Engineer: A phenylalanine on a target loop stands out at this site, with binder side chains gathered against it. The target is a PAAR domain-containing protein from Oxalobacteraceae: MMYNGVEVTHPDAIRAIEESQRIAALPIISSHSLVTLGSLTKRGGVVHTATSRTTTSDGIEFALVGDEVRYANGEIAYITSGAGFAMTTKGKSYAIEGSHVSNGDVIEKSRHSKHAVIDIREGMPPVPGFLQEGYEPTATQKA

The starting minibinder has 74 residues: MKRYMRSLGLTDEEYKYFLKLYKKMKKNGLLPPNRDFKDIEIDEDDDDIPFNRQMIPYIPIFIDILEKKKKKNQ

This is the structural model for those sequences.
């Protein structure tokens, strides 16, 4: 099969590409951008740390569950939910739009909302741990 | 990703080969066409890459390549 201008002949590679294409055609239920340093919460908090060691193309680092949110009044809170099994690094889920904060706040808007996005699609199984506070990665992902 | 691949039984050397192959595929545009892969830059000095569930269908391909490499080296 031809894929991105490259001939692909390995049966397992063809199967993986075909499955990816089938999934990409499913209707999107919701979309959740990965959250970066500087992203905003509903109550006016700002994501203050980002510890994933991965960045946007502009060099702005993505945040994880456990990263800090800070407020003008000096309050410090922590991100408590994220993408769950959909995307992890360093034993933690990535923070996304809709992530809970330990003080009851919610991350509302990623600073970079266009390109690093988790799509929830009709017909796919639920993502384990998606926007669930206290989620620990599964046995296949446990530390 | 490193932790995930270790849970599947890969050694550190096997993961190092996987990482090399992953970076080559990313550079040549051969990774899955999804928004998560194109717009995330990895620290070049980090010995790990993010786990992304969309990589799971590709993992058997990497394992098959590694097993063939081990058999050839024996």

Analyst: That is target Phe85. All structures and outcomes here are computed predictions, and real binding may differ. Each candidate mutates the template, the best binder so far.

Engineer: Binder Leu8 has no steady contact, and binder Arg53 rests on target Phe85 and Ala86. Is it correct that Leu8 to Asn with Arg53 to Met is predicted to outperform the start?

Analyst: Correct, it does better in the prediction, and this becomes the template. Met53 keeps those contacts and adds target Val127, while Asn8 grazes the target's C-terminal tail. Methionine plausibly suits that nonpolar patch, though either mutation could be responsible.

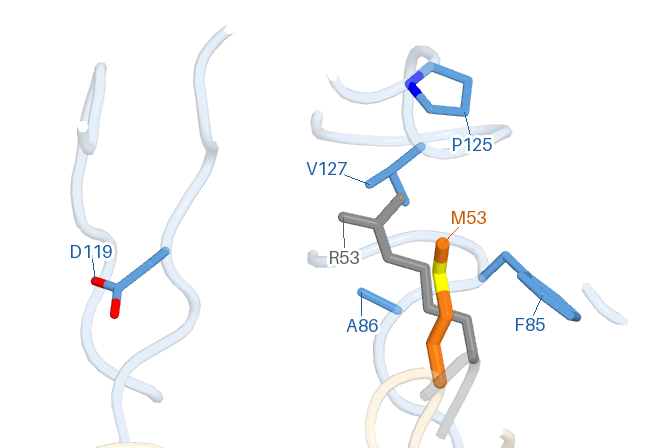
Arg53 to Met, with the old side chain gray, the new one orange, and target residues including Phe85, Ala86 and Val127 blue. The close-ups each come from a single predicted structure, whose polar contacts are dashed; the text counts only contacts that most of the models share.

Engineer: Binder Asp39 hydrogen-bonds to target Ser57, and binder Ile40 nestles against target Thr54, Phe62, Met87 and Ala116. Up, down or flat after Asp39 to Ala and Ile40 to Met?

Analyst: Flat in the prediction, so the template stays. Ala39 loses the hydrogen bonds, while Met40 covers much the same patch and reaches target Tyr94, perhaps compensating.

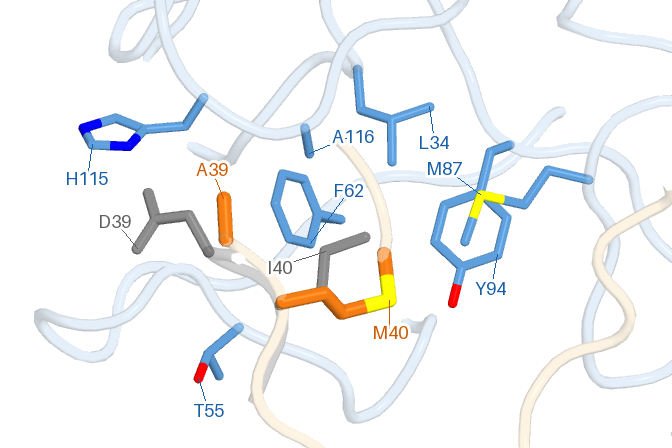
Asp39 to Ala and Ile40 to Met, with target Phe62, Met87, Tyr94 and His115.

Engineer: Binder Asp43 pairs with target Arg53, and binder Met53 lies on the target's Phe85 patch. Would you expect Asp43 to Ser with Met53 to Tyr to help?

Analyst: No, they should hinder predicted engagement. Tyr53 keeps methionine's contacts, but Ser43 has no steady partner, so the lost salt bridge may be the cost.

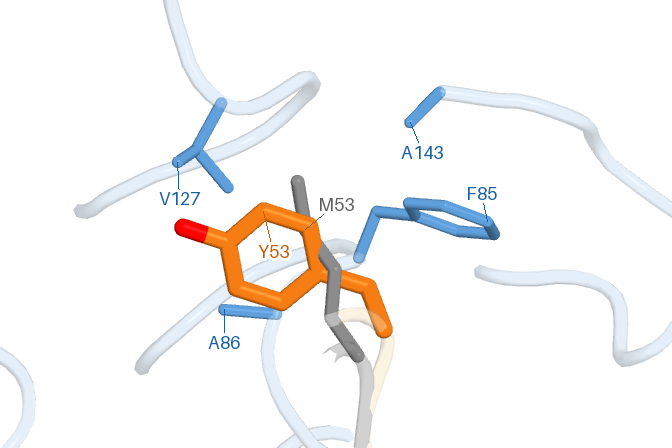
Met53 to Tyr, with target Phe85, Ala86 and Val127.

Engineer: Binder Asp46 grazes target Lys90, and binder Pro60 meets target Asp12. Is weaker binding predicted for Asp46 to Glu with Pro60 to Ala?

Analyst: No, far better binding is predicted, and both carry forward. Glu46 forms salt bridges with target Arg53 and Lys90. Ala60 brushes target Ala143, and binder Tyr4 and Ser7 gain hydrogen bonds to the tail. Longer acidic reach and removing proline from a helix could both contribute.

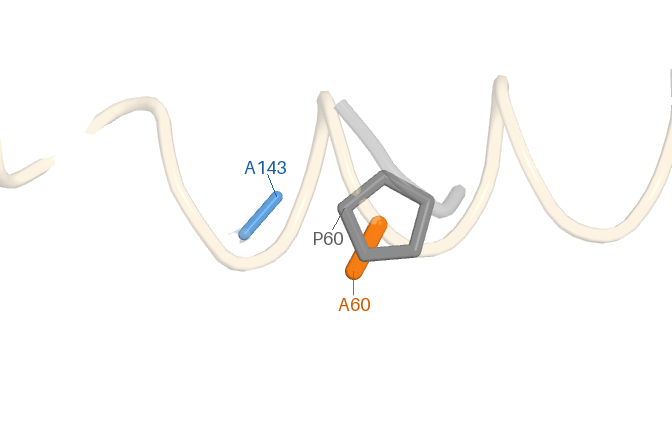
Pro60 to Ala by target Ala143, with the old binder overlaid on the new pose.

Engineer: Binder Leu30 touches target Tyr3, and binder Asp36 touches target Ile118. Does Leu30 to Gln with Asp36 to Ala weaken predicted binding?

Analyst: Yes, greatly, in the prediction. Both contacts go, though Gln30 makes a backbone hydrogen bond with target Asn4. The binder shifts, and its Tyr4 leaves target Ala143, suggesting that the old packing helps hold the pose.

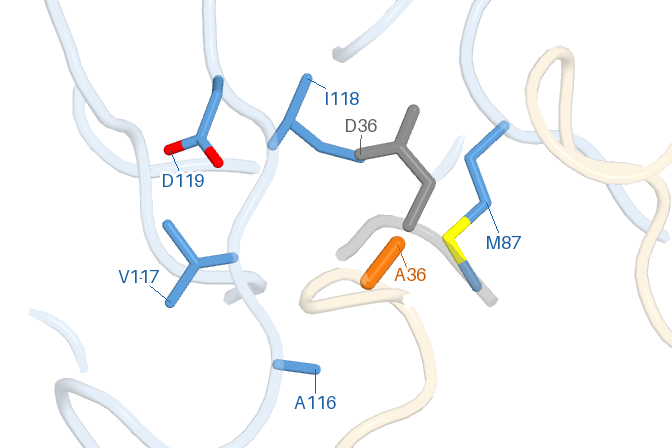
Asp36 to Ala, with target Val117 and Ile118.

Engineer: Binder Asn8 hydrogen-bonds to target Ala143, and binder Glu46 bridges target Arg53 and Lys90. After Asn8 to Leu and Glu46 to Asp, is binding expected to go down?

Analyst: Yes, predicted binding goes down. Asp46 keeps both salt bridges, but Leu8 has no steady contact and binder Tyr4 loses target Ala143. A looser hold on the tail is a likely reason.

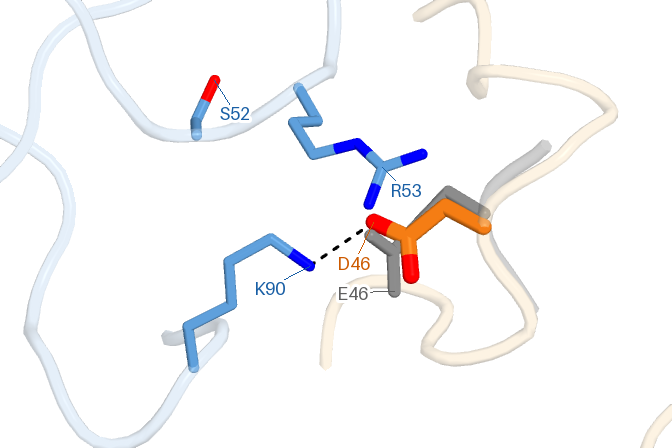
Glu46 to Asp, with target Arg53 and Lys90.

Engineer: Binder Asp48 skims target Thr89 and Lys90, while binder Ile56 sits against target Phe85 and Ala143. Is it correct that Asp48 to Trp with Ile56 to Leu is expected to outperform the template?

Analyst: Incorrect; it is predicted to underperform badly. No reliable pose emerges, so contacts cannot explain why.

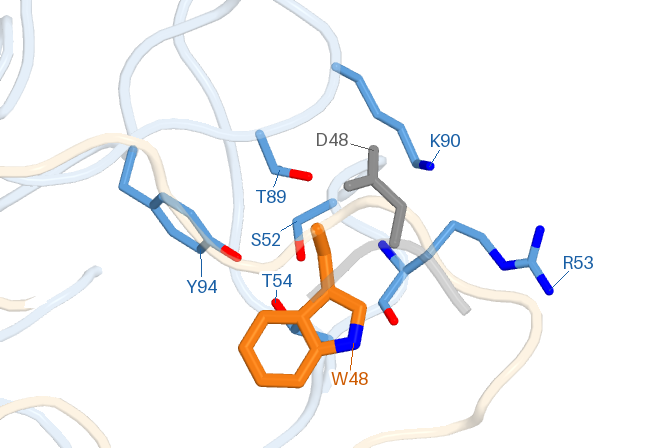
Asp48 to Trp, overlaid on the template's pose, with target Thr89 and Lys90.

Engineer: Binder Asp39 touches target His115, and binder Pro50 tucks against target Thr54, Met87 and Tyr94. Up, down or flat after Asp39 to Glu and Pro50 to Gln?

Analyst: Far down, as modelled, with the binder's placement uncertain. Losing proline's rigid, nonpolar ring is one possible cause.

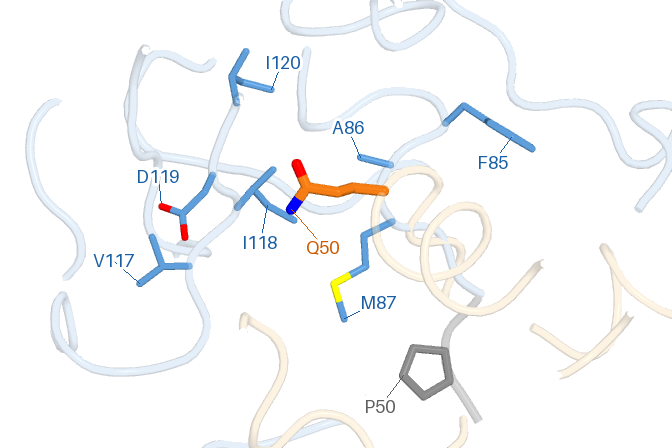
Pro50 to Gln, overlaid on the template's pose, with target Phe85, Met87 and Ile118.

Engineer: Binder Arg35 bonds with target Ser31 and Asp119, and binder Phe51 leans on target Phe85. Would you expect Arg35 to Met with Phe51 to Tyr to help?

Analyst: No, engagement is expected to suffer greatly, and no pose is trustworthy. Methionine cannot form a salt bridge, and tyrosine's hydroxyl may suit the nonpolar patch poorly.

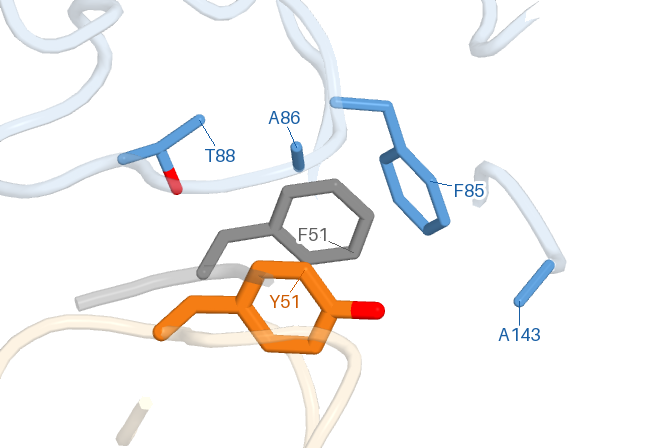
Phe51 to Tyr, with target Phe85, Ala86 and Thr88.

Engineer: Binder Arg35 pairs with target Asp119, and binder Asp36 bonds backbone to backbone with target Val117. Is weaker binding expected from Arg35 to Gln with Asp36 to Leu?

Analyst: Yes, weaker binding is predicted. Gln35 has no steady partner, and Leu36 moves onto target Leu34, Met87 and Ala116. That packing apparently cannot replace the polar bonds along the target strand.

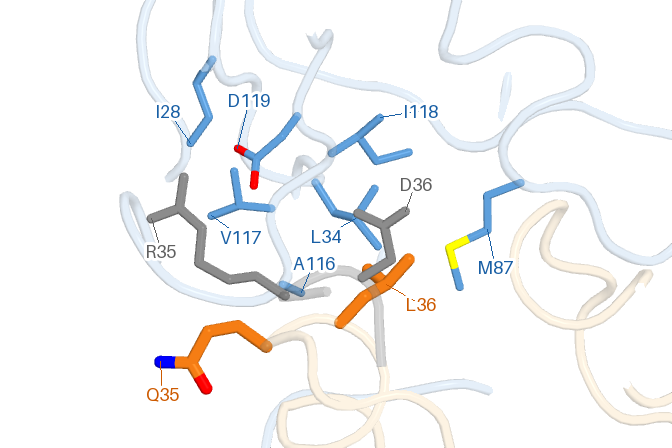
Arg35 to Gln and Asp36 to Leu, with target Leu34, Met87, Val117 and Asp119.

Engineer: Binder Leu30 rests on target Tyr3, and binder Asp48 skims target Lys90. After Leu30 to Met and Asp48 to Ser, does modelled binding go down?

Analyst: Yes, predicted binding falls sharply. Met30 only brushes target Asn4, Ser48 holds nothing steadily, and the pose shifts, breaking hydrogen bonds to target Ala143. Both candidates replacing Leu30 shift, which suggests a positioning role without isolating it.

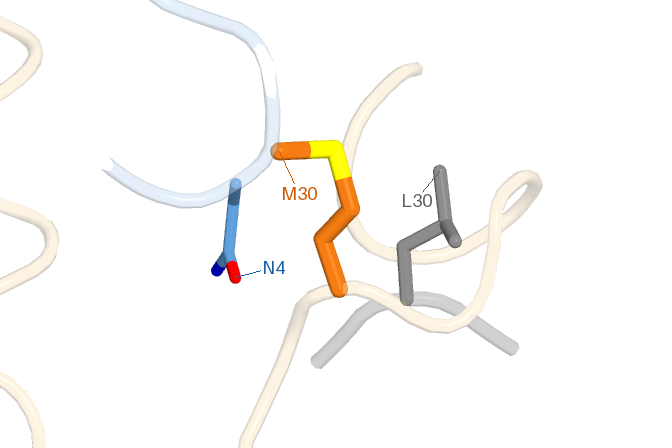
Leu30 to Met by target Asn4, with the old binder overlaid on the new pose.

Engineer: Binder Glu41 bonds through its backbone to target Thr55, and binder Ile42 grazes target Arg53 and Thr54. Does Glu41 to Asp with Ile42 to Ala weaken computed binding?

Analyst: Yes, in the prediction it does. Asp41 gains salt bridges to target Arg53 and Lys90, but Ala42 loses contact, and binder positions 41 and 43 lose their backbone bonds. Backbone pairing may matter more here than extra charge pairs.

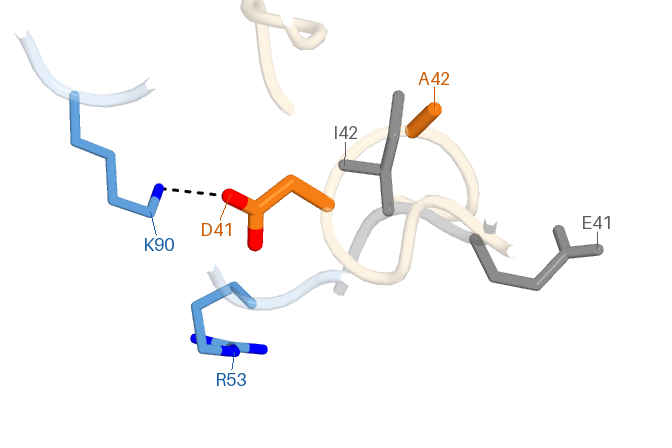
Glu41 to Asp and Ile42 to Ala by target Arg53 and Lys90, with the old binder overlaid on the new pose.

Engineer: Binder Arg3 lies against target Gly91 and Ala139, and binder Lys38 brushes target His115. Is it correct that Arg3 to Tyr with Lys38 to Tyr is predicted to outperform the template?

Analyst: Incorrect; its computed performance is far worse. Tyr38 settles on target Ala116, but Tyr3 only skims the tail, where binder Tyr4 and Ser7 lose hydrogen bonds. Those losses probably outweigh the gain.

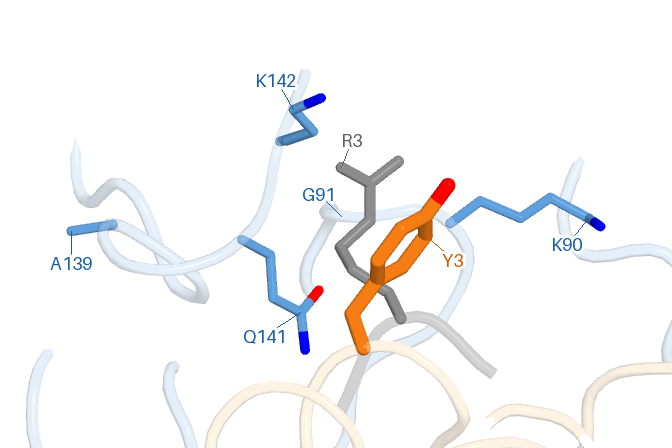
Arg3 to Tyr, with target Gly91, Ala139, Gln141 and Lys142.

Engineer: Binder Asn8 meets target Lys142 and Ala143, and binder Ile56 meets target Phe85 and Ala143. Up, down or flat after Asn8 to Asp and Ile56 to Tyr?

Analyst: Steeply down in the prediction, without a dependable pose. Aspartate lacks asparagine's hydrogen-bond donor, and tyrosine may crowd the site, but both reasons are conjecture.

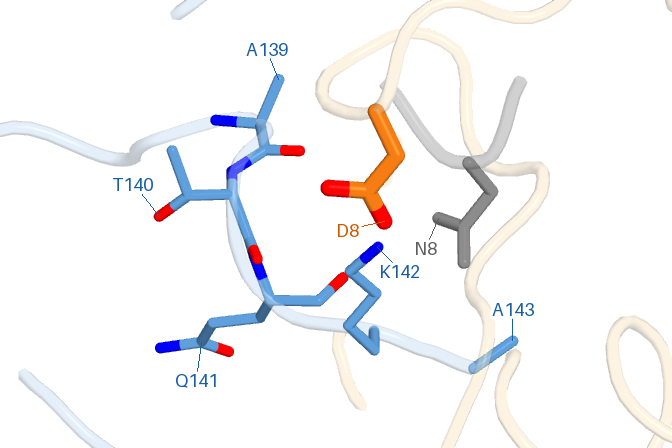
Asn8 to Asp, overlaid on the template's pose, with target Lys142 and Ala143.

Engineer: Binder Gln54 has no steady contact, and binder Asp64 sits near target Asp12. Would you expect Gln54 to Asn with Asp64 to Gln to help?

Analyst: Yes, they should help predicted engagement, and this becomes the template. Asn54 lightly touches target Ser20 and Ile23, Gln64 grazes target Arg15, and binder Pro57 and Tyr58 gain packing on that target helix. Relieving repulsion between the aspartates is a plausible contribution.

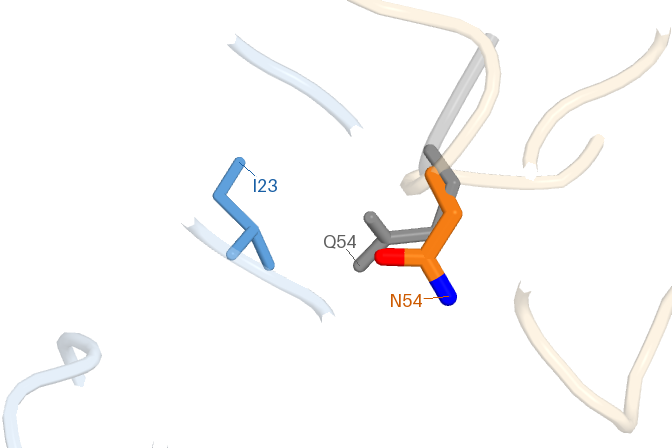
Gln54 to Asn, with target Ile23.

Engineer: Binder Tyr4 packs against and hydrogen-bonds to target Gln141 and Ala143, while binder Asp36 touches target Ile118. Is weaker binding expected from Tyr4 to Val with Asp36 to Ala?

Analyst: Yes, much weaker binding is predicted. Val4 hardly reaches target Ala143, and Ala36 keeps its backbone bond but loses its packing. Valine, short and without a hydroxyl, probably cannot hold the tail.

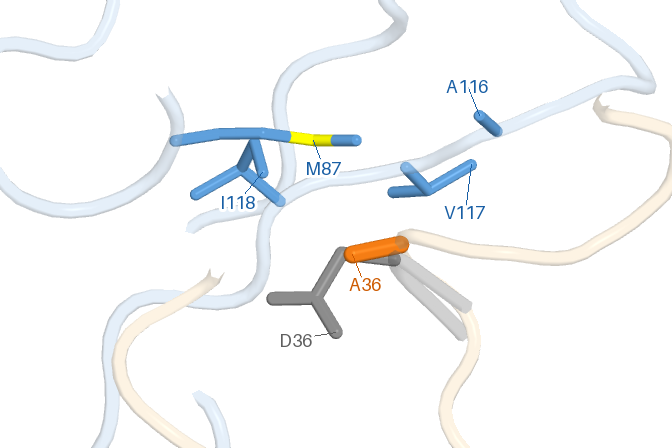
Asp36 to Ala, with target Ala116, Val117 and Ile118.

Engineer: Binder Glu46 contacts target Arg53 and Lys90, and binder Asn52 grazes target Ala86 and Met87. After Glu46 to Asp and Asn52 to Ile, does predicted binding go down?

Analyst: Yes, modelled binding drops a long way. Asp46 bridges both basic residues and Ile52 rests on target Met87, but binder Asp45 loses target Arg53 and binder Met53 loses target Val127. The mutated residues' own contacts do not explain the drop; the loop may sit less well.

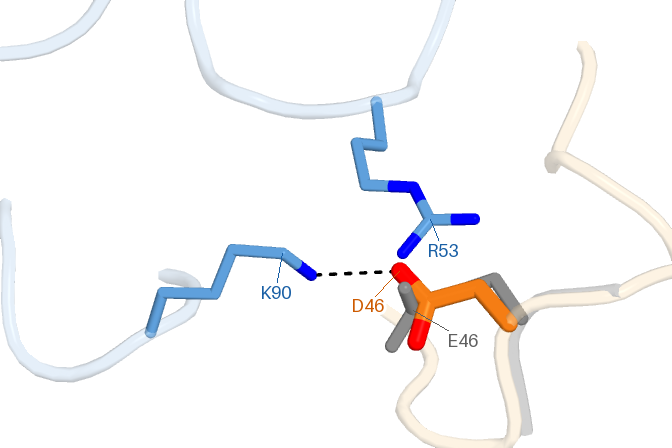
Glu46 to Asp, with target Arg53 and Lys90.

Engineer: Binder Tyr4 holds the target's tail, and binder Ile40 sits against target Phe62 and Met87. Does Tyr4 to Val with Ile40 to Met weaken modelled binding?

Analyst: Yes, severely, by prediction. Val4 has no steady contact, and although Met40 stays on its patch, binder Arg35 and Lys38 lose backbone bonds. Met40 appears tolerated in the earlier pairing, so suspicion falls on losing Tyr4, though no candidate isolates it.

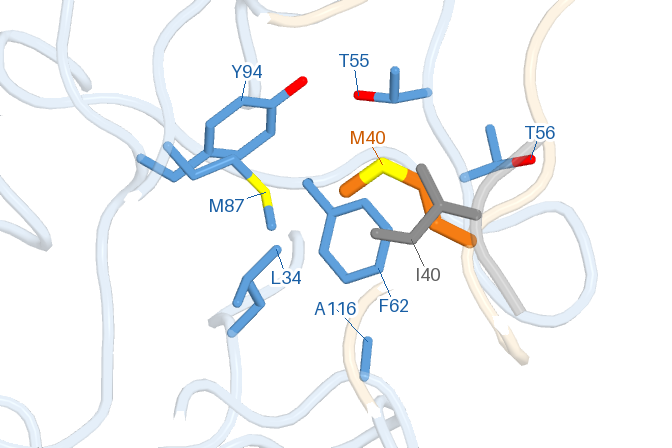
Ile40 to Met, with target Thr55, Phe62, Met87 and Tyr94.

Engineer: Which design comes out best overall?

Analyst: The one carrying Leu8 to Asn, Asp46 to Glu, Arg53 to Met, Gln54 to Asn, Pro60 to Ala and Asp64 to Gln. It is predicted to bind far better than the start, with a confidently modelled interface: MKRYMRSNGLTDEEYKYFLKLYKKMKKNGLLPPNRDFKDIEIDEDEDDIPFNMNMIPYIAIFIQILEKKKKKNQ

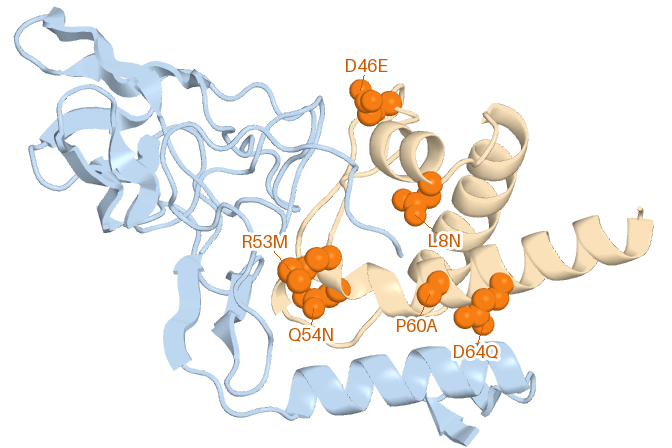
The final complex, with the target pale blue, the binder pale orange, and side chains that differ from the start as orange spheres.

Engineer: What does this target want from a binder?

Analyst: The predictions favor nonpolar side chains at the center: binder Phe51, Met53 and Ile56 around target Phe85, and binder Ile40 and Pro50 against target Met87. They favor binder acids at 43, 45 and 46 facing target Arg53 and Lys90, with glutamate at 46, and binder Arg35 facing target Asp119. Binder Tyr4, Ser7 and Asn8 supply hydrogen bonds to the tail's backbone, while binder Leu30 rests on target Tyr3.

Because the mutations come in pairs, individual roles remain inferences. Still, the predictions favor avoiding proline at binder position 60, an acid at 64 near target Asp12, and a small side chain at binder position 4. They also weigh against new contacts gained at the expense of backbone pairing or the hold on the target's tail.